# Fitting a helical minibinder to a GIY-YIG nuclease

How does a small protein cover a greasy patch without stranding the polar groups around it? That is the problem posed by this site on a GIY-YIG nuclease family protein from Enterobacteriaceae. Phenylalanines and aliphatic side chains lie among asparagines, lysines and an aspartate, which give up water reluctantly unless offered another partner.

The target sequence: MMNDVRKACDIPFNFIRTKNGKAPSHPIDMEARIVTRIENEGLPLIYHGFKGEYKSINSRIVLECESCARIRDIKAKQFLHNPTVCPCNRSKYDNKYKNGQPVLYVMRCGDVGKVGVSHNVLRRKHKLRYQNKMKFDIIEAFEFQDEKDAYAAELFIKKNLVKGDFDIKEGATETFVYNEKMVRNIANVASIF

The starting binder, 63 residues long: MSPEMRRLLRRFDRALAREDAPLAARIARRAIHVLATKGGSERTSRILLAKVNQLLDLMERQQ

Every structure and binding outcome here is predicted by computation, and none has been measured. Each mutant is made from the incumbent, the best design so far, and compared with it. Residues numbered up to 63 belong to the binder, and those with three-digit numbers belong to the target.

## The aromatic patch and its asparagine rim

Q: Ile32, on the binder's second helix, rests against the target's Phe156, Ile192 and Phe193. What does Ile32Val do?

A: Predicted binding is stronger, and this mutant becomes the incumbent. Valine keeps both phenylalanines and lets go of Ile192. Dropping a carbon may ease the fit among its present neighbours, though the contacts alone do not explain the gain.

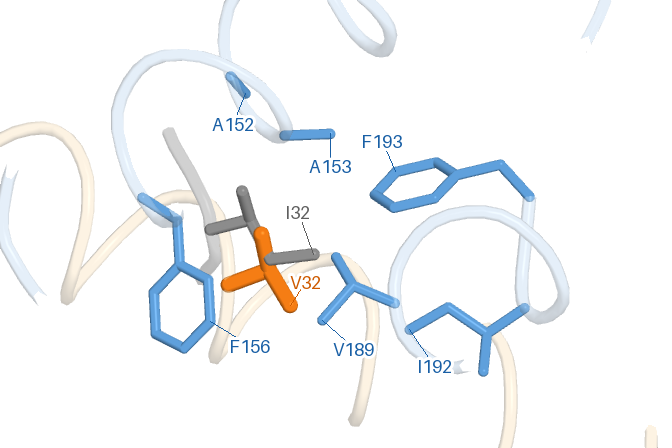
Ile32Val, with the old side chain in gray, the new one in orange and target residues, including Phe156, Ile192 and Phe193, in blue. The close-ups each come from a single predicted structure, whose polar contacts are dashed; some don't hold up in repeat predictions, and the text doesn't count them.

Q: On the binder's third helix, Asn53 hydrogen-bonds to the target's Asn188. How does Asn53Ile fare?

A: The mutation is predicted to be tolerated, with no real change, so the incumbent stays. Isoleucine only grazes Asn188, which suggests that the hydrogen bond contributes little on balance.

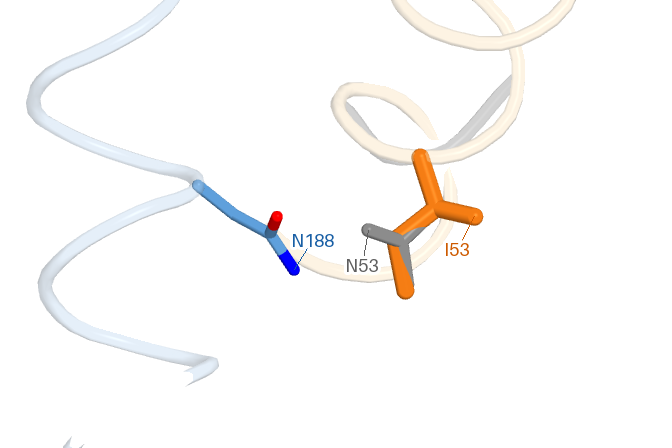
Asn53Ile beside the target's Asn188.

Q: Glu42 forms a salt bridge with Lys163, Leu48 leans on Phe156, and Asn53 bonds to Asn188. What comes of Glu42Asp + Leu48Phe + Asn53Tyr, all on the third helix?

A: This mutant is predicted to bind far worse, and it cannot be placed reliably on the target. The new rings may crowd the interface, or the shorter acid may miss its lysine, but their effects cannot be separated.

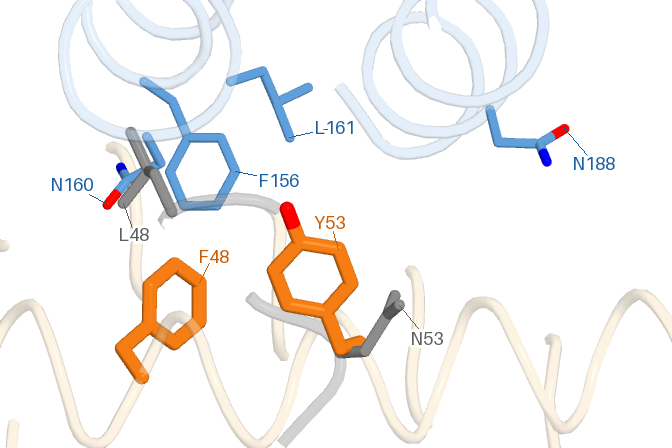
Leu48Phe and Asn53Tyr with the target's Phe156, Asn160, Leu161 and Asn188.

Q: Leu35, on the second helix, also touches Phe156. What happens with Leu35Met?

A: It is predicted to be advantageous, and Met35 joins Val32 in the incumbent. Methionine still meets Phe156, while the binder's Ser45 loses touch with that ring. A flexible, unbranched chain may settle against the aromatic surface more easily than forked leucine.

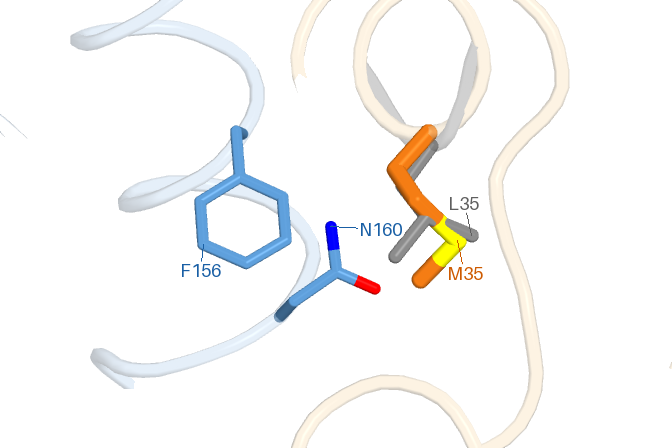
Leu35Met near the target's Phe156 and Asn160.

## The edges of the site

Q: His33, on the second helix, hydrogen-bonds to Asp149 and touches Ala152. Gly40, in a loop, brushes Asn160, and Leu55, on the third helix, meets Ile192. What about His33Trp + Gly40Thr + Leu55Ile?

A: Predicted binding is much weaker, with no dependable model of the complex. Tryptophan might not fit beside Asp149, and threonine might restrict a loop that glycine leaves flexible, but no one mutation can be blamed.

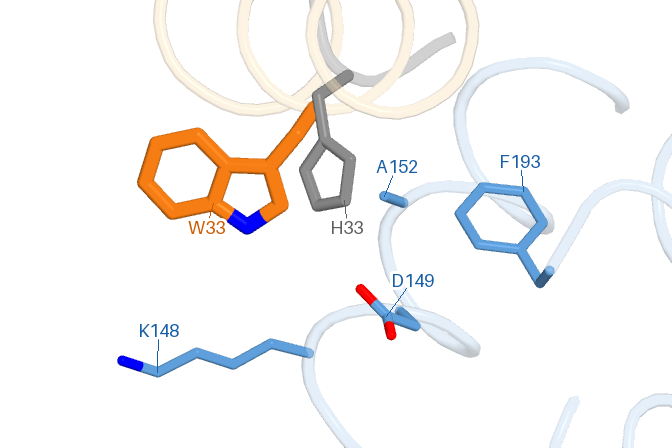
His33Trp among the target's Lys148, Asp149, Ala152 and Phe193.

Q: Late in the third helix, Leu56 lies against Asn188 and Ser191. Does Leu56Val make a difference?

A: Predicted binding is about the same, and the incumbent keeps its leucine. Valine reaches only Asn188. Elsewhere, Val32 picks up Ala152 and His33 picks up Lys148, while Leu49 leaves Leu161 and Ala36 loses both Phe156 and its backbone hydrogen bond to Lys159. These shifts may roughly cancel.

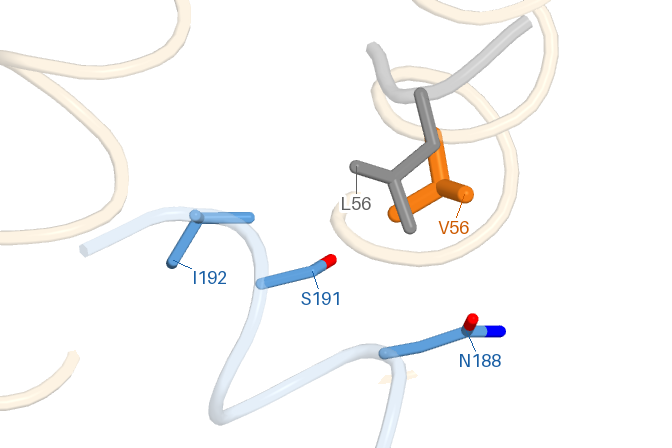
Leu56Val with the target's Asn188, Ser191 and Ile192.

Q: Thr37, on the second helix, makes a backbone hydrogen bond to Lys159. On the third, Ser45 bonds to and rests on Asn160, and Val52 contacts Asn188 and Ile192. Where does Thr37Trp + Ser45Asn + Val52Gln land?

A: The combination is predicted to be severely damaging, and no trustworthy binding mode emerges. Putting polar glutamine against Ile192 is one plausible cost, though the added bulk at the other two positions could matter as much.

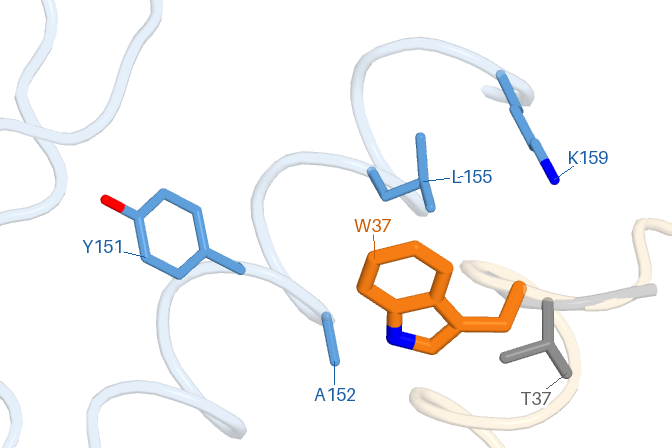
Thr37Trp laid onto the earlier design's pose, near the target's Tyr151, Ala152, Leu155 and Lys159.

## Along the binder's second helix

Q: Ala28 makes only glancing contact with Ile192. What is the effect of Ala28Ile?

A: The mutant is predicted to bind much worse, and its position on the target is uncertain. There may be too little room for isoleucine, either at the interface or within the binder's own fold.

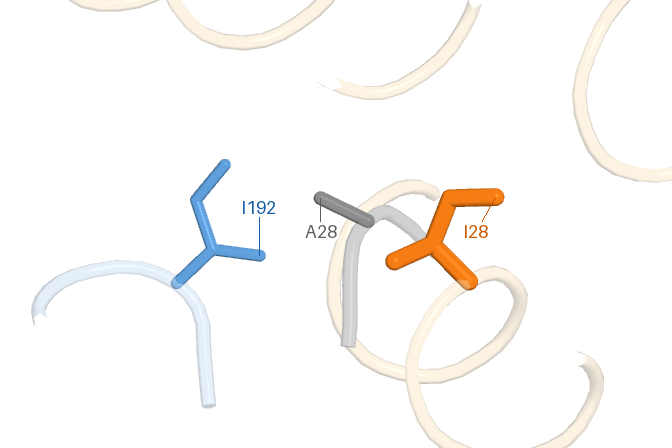
Ala28Ile next to the target's Ile192.

Q: Arg29 hydrogen-bonds to the backbone of Ile192 and lies along Ile192 and Phe193. Ala36 sits against Ala152, Leu155 and Phe156, with a backbone bond to Lys159. On the third helix, Leu49 touches Leu161 and Asn185. How does Arg29Tyr + Ala36Phe + Leu49Ile compare?

A: Predicted binding is far weaker, leaving no credible complex to inspect. Phenylalanine could overfill alanine's space and tyrosine could forfeit arginine's hydrogen bond, but this mutant isolates neither effect.

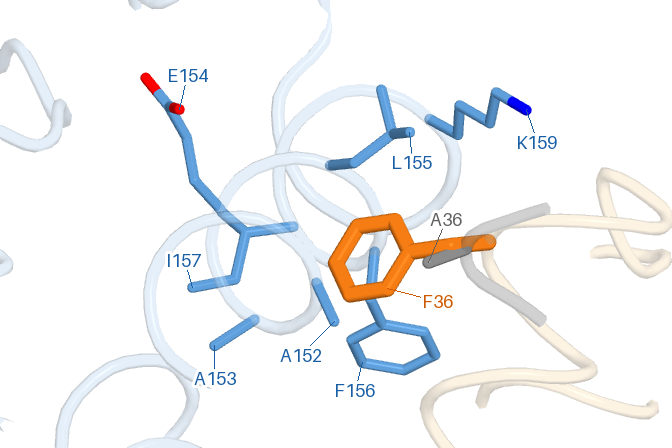
Ala36Phe laid onto the earlier design's pose, with target residues including Ala152, Leu155, Phe156 and Lys159.

Q: What does Ala36Val do alone, at that same spot against Ala152, Leu155 and Phe156?

A: In this incumbent it is predicted to be highly damaging, and the binder finds no convincing placement. Valine branches close to the backbone, and the surrounding side chains, as they stand, may not accommodate that shape.

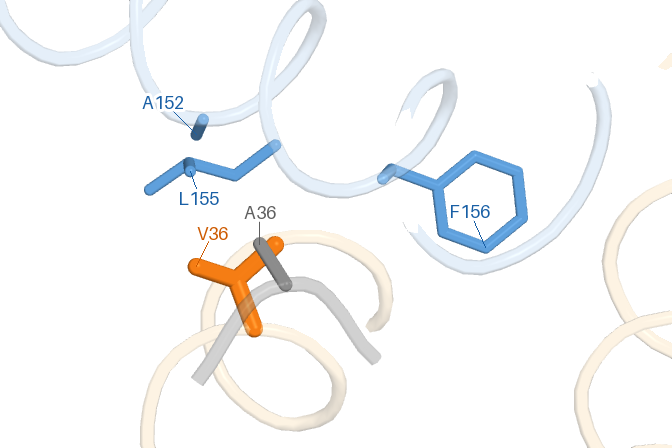
Ala36Val facing the target's Ala152, Leu155 and Phe156.

Q: Val32 contacts Phe156 and Phe193. What follows from Val32Met?

A: Predicted binding is much weaker. Methionine keeps both rings and adds Val189 and Ile192, but Ala36 loses its backbone bond to Lys159 and Ser45 no longer nestles against Asn160. The longer chain may prop the binder away from those partners, so touching more residues need not mean fitting better.

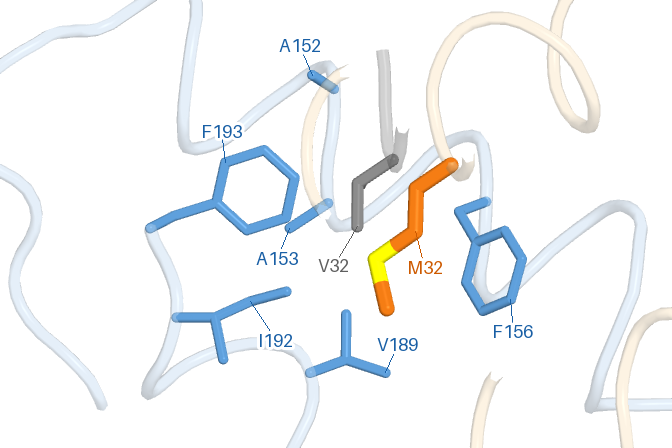
Val32Met among target residues including Phe156, Val189, Ile192 and Phe193.

## Around the target's Asn160

Q: Ala36 faces Ala152, Leu155 and Phe156. On the third helix, Arg43 has no lasting target contact, and Ser45 bonds to Asn160. What results from Ala36Val + Arg43Glu + Ser45Phe?

A: This mutant is predicted to bind far worse, with no well-defined complex. Ala36Val alone does the same in this background, so the result says little about the charge reversal or the ring replacing serine.

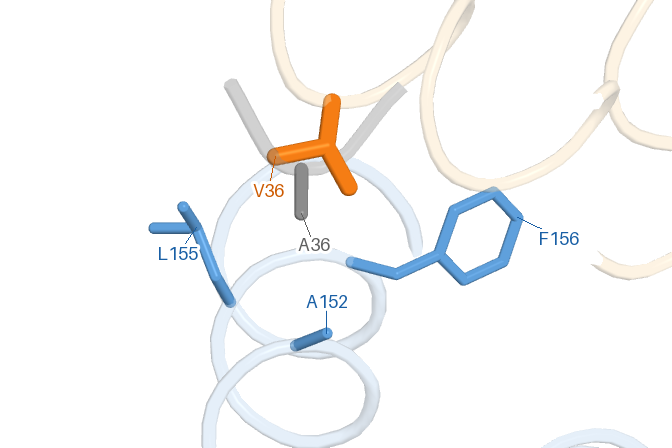
Ala36Val from the triple mutant, with the target's Ala152, Leu155 and Phe156.

Q: Ser45 both touches and hydrogen-bonds to Asn160. How does Ser45Asn do by itself?

A: Predicted binding is weaker. Asparagine still contacts Asn160 but bonds to its backbone, and Leu49 loses Leu161. The larger amide may nudge the third helix out of its preferred position.

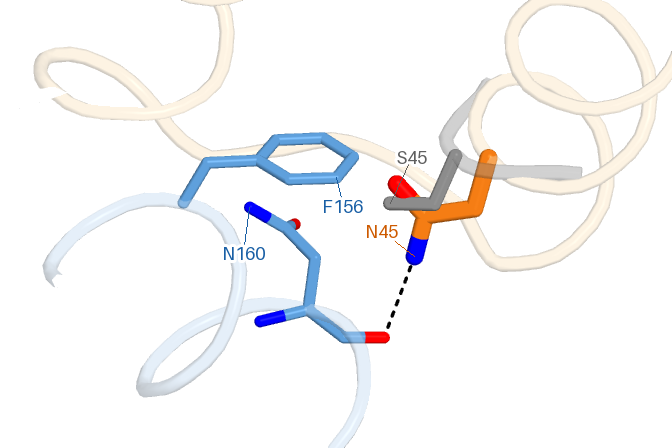
Ser45Asn beside the target's Phe156 and Asn160.

Q: And Ser45Gln, at the same contact with Asn160?

A: It is predicted to be very damaging. Glutamine also bonds to the backbone of Asn160, and it touches both that residue and Leu161. The penalty grows from asparagine to glutamine, suggesting that this position needs a short side chain.

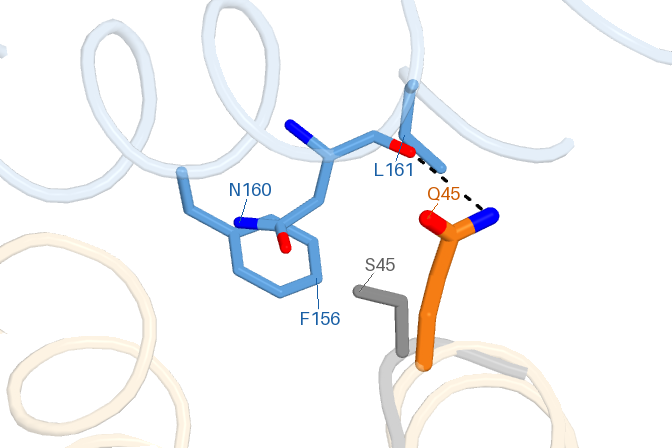
Ser45Gln with the target's Phe156, Asn160 and Leu161.

## The target's C-terminus and the hydrophobic centre

Q: Arg29 reaches from the second helix to lie along Ile192 and Phe193, bonding to the backbone of Ile192. What does Arg29Tyr do on its own?

A: Predicted binding is far weaker, and the docking becomes uncertain. Arginine offers a flexible hydrocarbon stem tipped with hydrogen-bond donors, a pairing that rigid tyrosine probably cannot reproduce here. This mutation could by itself account for the result of the earlier triple mutant containing it.

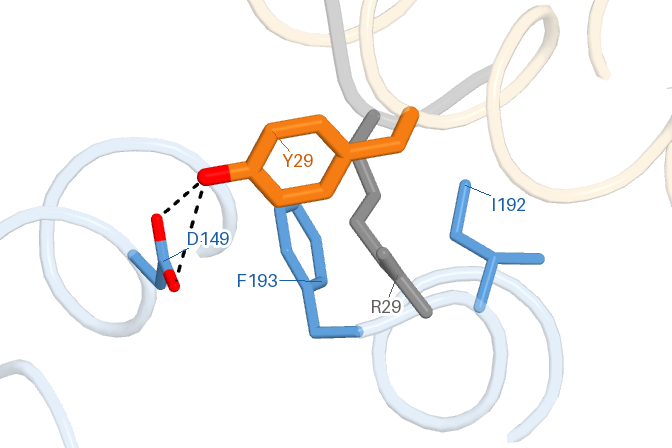
Arg29Tyr near the target's Asp149, Ile192 and Phe193.

Q: Val32 touches Phe156 and Phe193. Ala36 meets Ala152, Leu155 and Phe156 and makes a backbone bond to Lys159, while Leu56 contacts Asn188 and Ser191. What happens with Val32Ile + Ala36Val + Leu56Val?

A: The mutant is predicted to bind better, and it becomes the incumbent. Ile32 adds Ala152 to the phenylalanines, Val36 keeps alanine's nonpolar partners but loses the Lys159 bond, and Val56 touches only Asn188. Around them, His33 gains Lys148, Met35 gains Lys159, and Leu49 trades Leu161 for Phe156. Ser45 stops pressing on Asn160 but keeps its hydrogen bond.

Taken singly, Ala36Val is predicted to be highly damaging and Leu56Val neutral, and Ile32 trails valine in the starting design. Together they may let the helices seat a little differently, making room for Val36. The credit belongs to the combination.

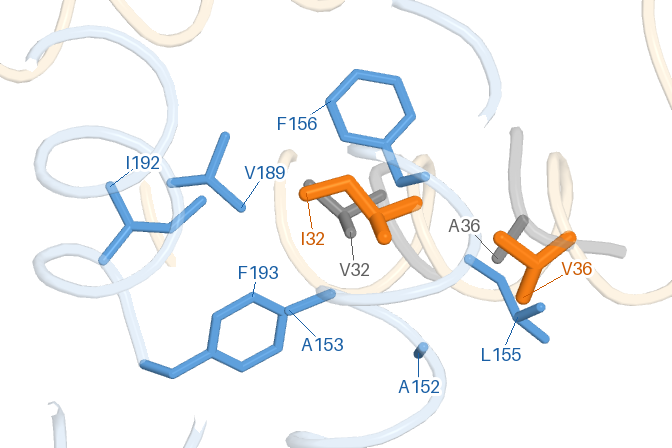
Val32Ile and Ala36Val with target residues including Ala152, Leu155, Phe156 and Phe193.

## The whole interface

That last mutant is the best design overall. It has a confidently modelled interface and is predicted to bind far better than the start. With position 32 back to isoleucine, its net change is Leu35Met + Ala36Val + Leu56Val.

The final sequence: MSPEMRRLLRRFDRALAREDAPLAARIARRAIHVMVTKGGSERTSRILLAKVNQLVDLMERQQ

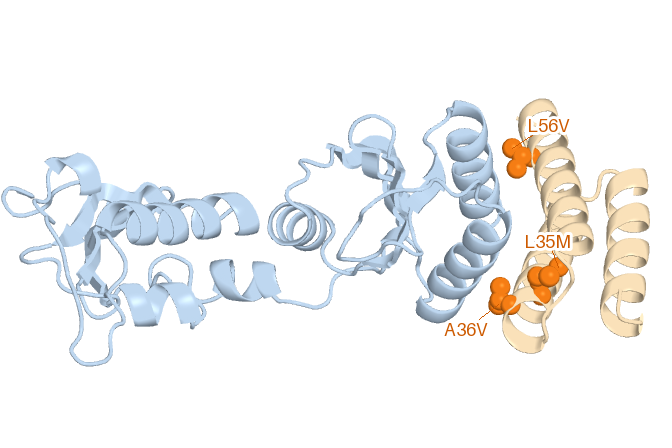
The final complex, with the target in pale blue, the binder in pale orange and the side chains that differ from the start as orange spheres.

The predictions favor a centre of modestly sized nonpolar side chains. Binder positions 32, 36, 48 and 49 surround the target's Phe156, while 52 and 55 cover Ile192. At 35, flexible methionine is preferred to leucine. Positions 32 and 36 are best chosen together with the rest of the face: Val32 suits Ala36, and Val36 is favored only in the mutant that also carries Ile32 and Val56.

Around that centre, the predictions favor arginine at 29 for the target's C-terminal Ile192 and Phe193, and a small serine at 45 for Asn160. His33 supplies a hydrogen bond to Asp149, though its worth is never tested alone. The positions facing Asn188 look more forgiving, accepting isoleucine at 53 or valine at 56.

What they disfavor is mostly extra bulk or length in close quarters, as with isoleucine at 28, methionine at 32, and asparagine or glutamine at 45, along with trading Arg29 for tyrosine.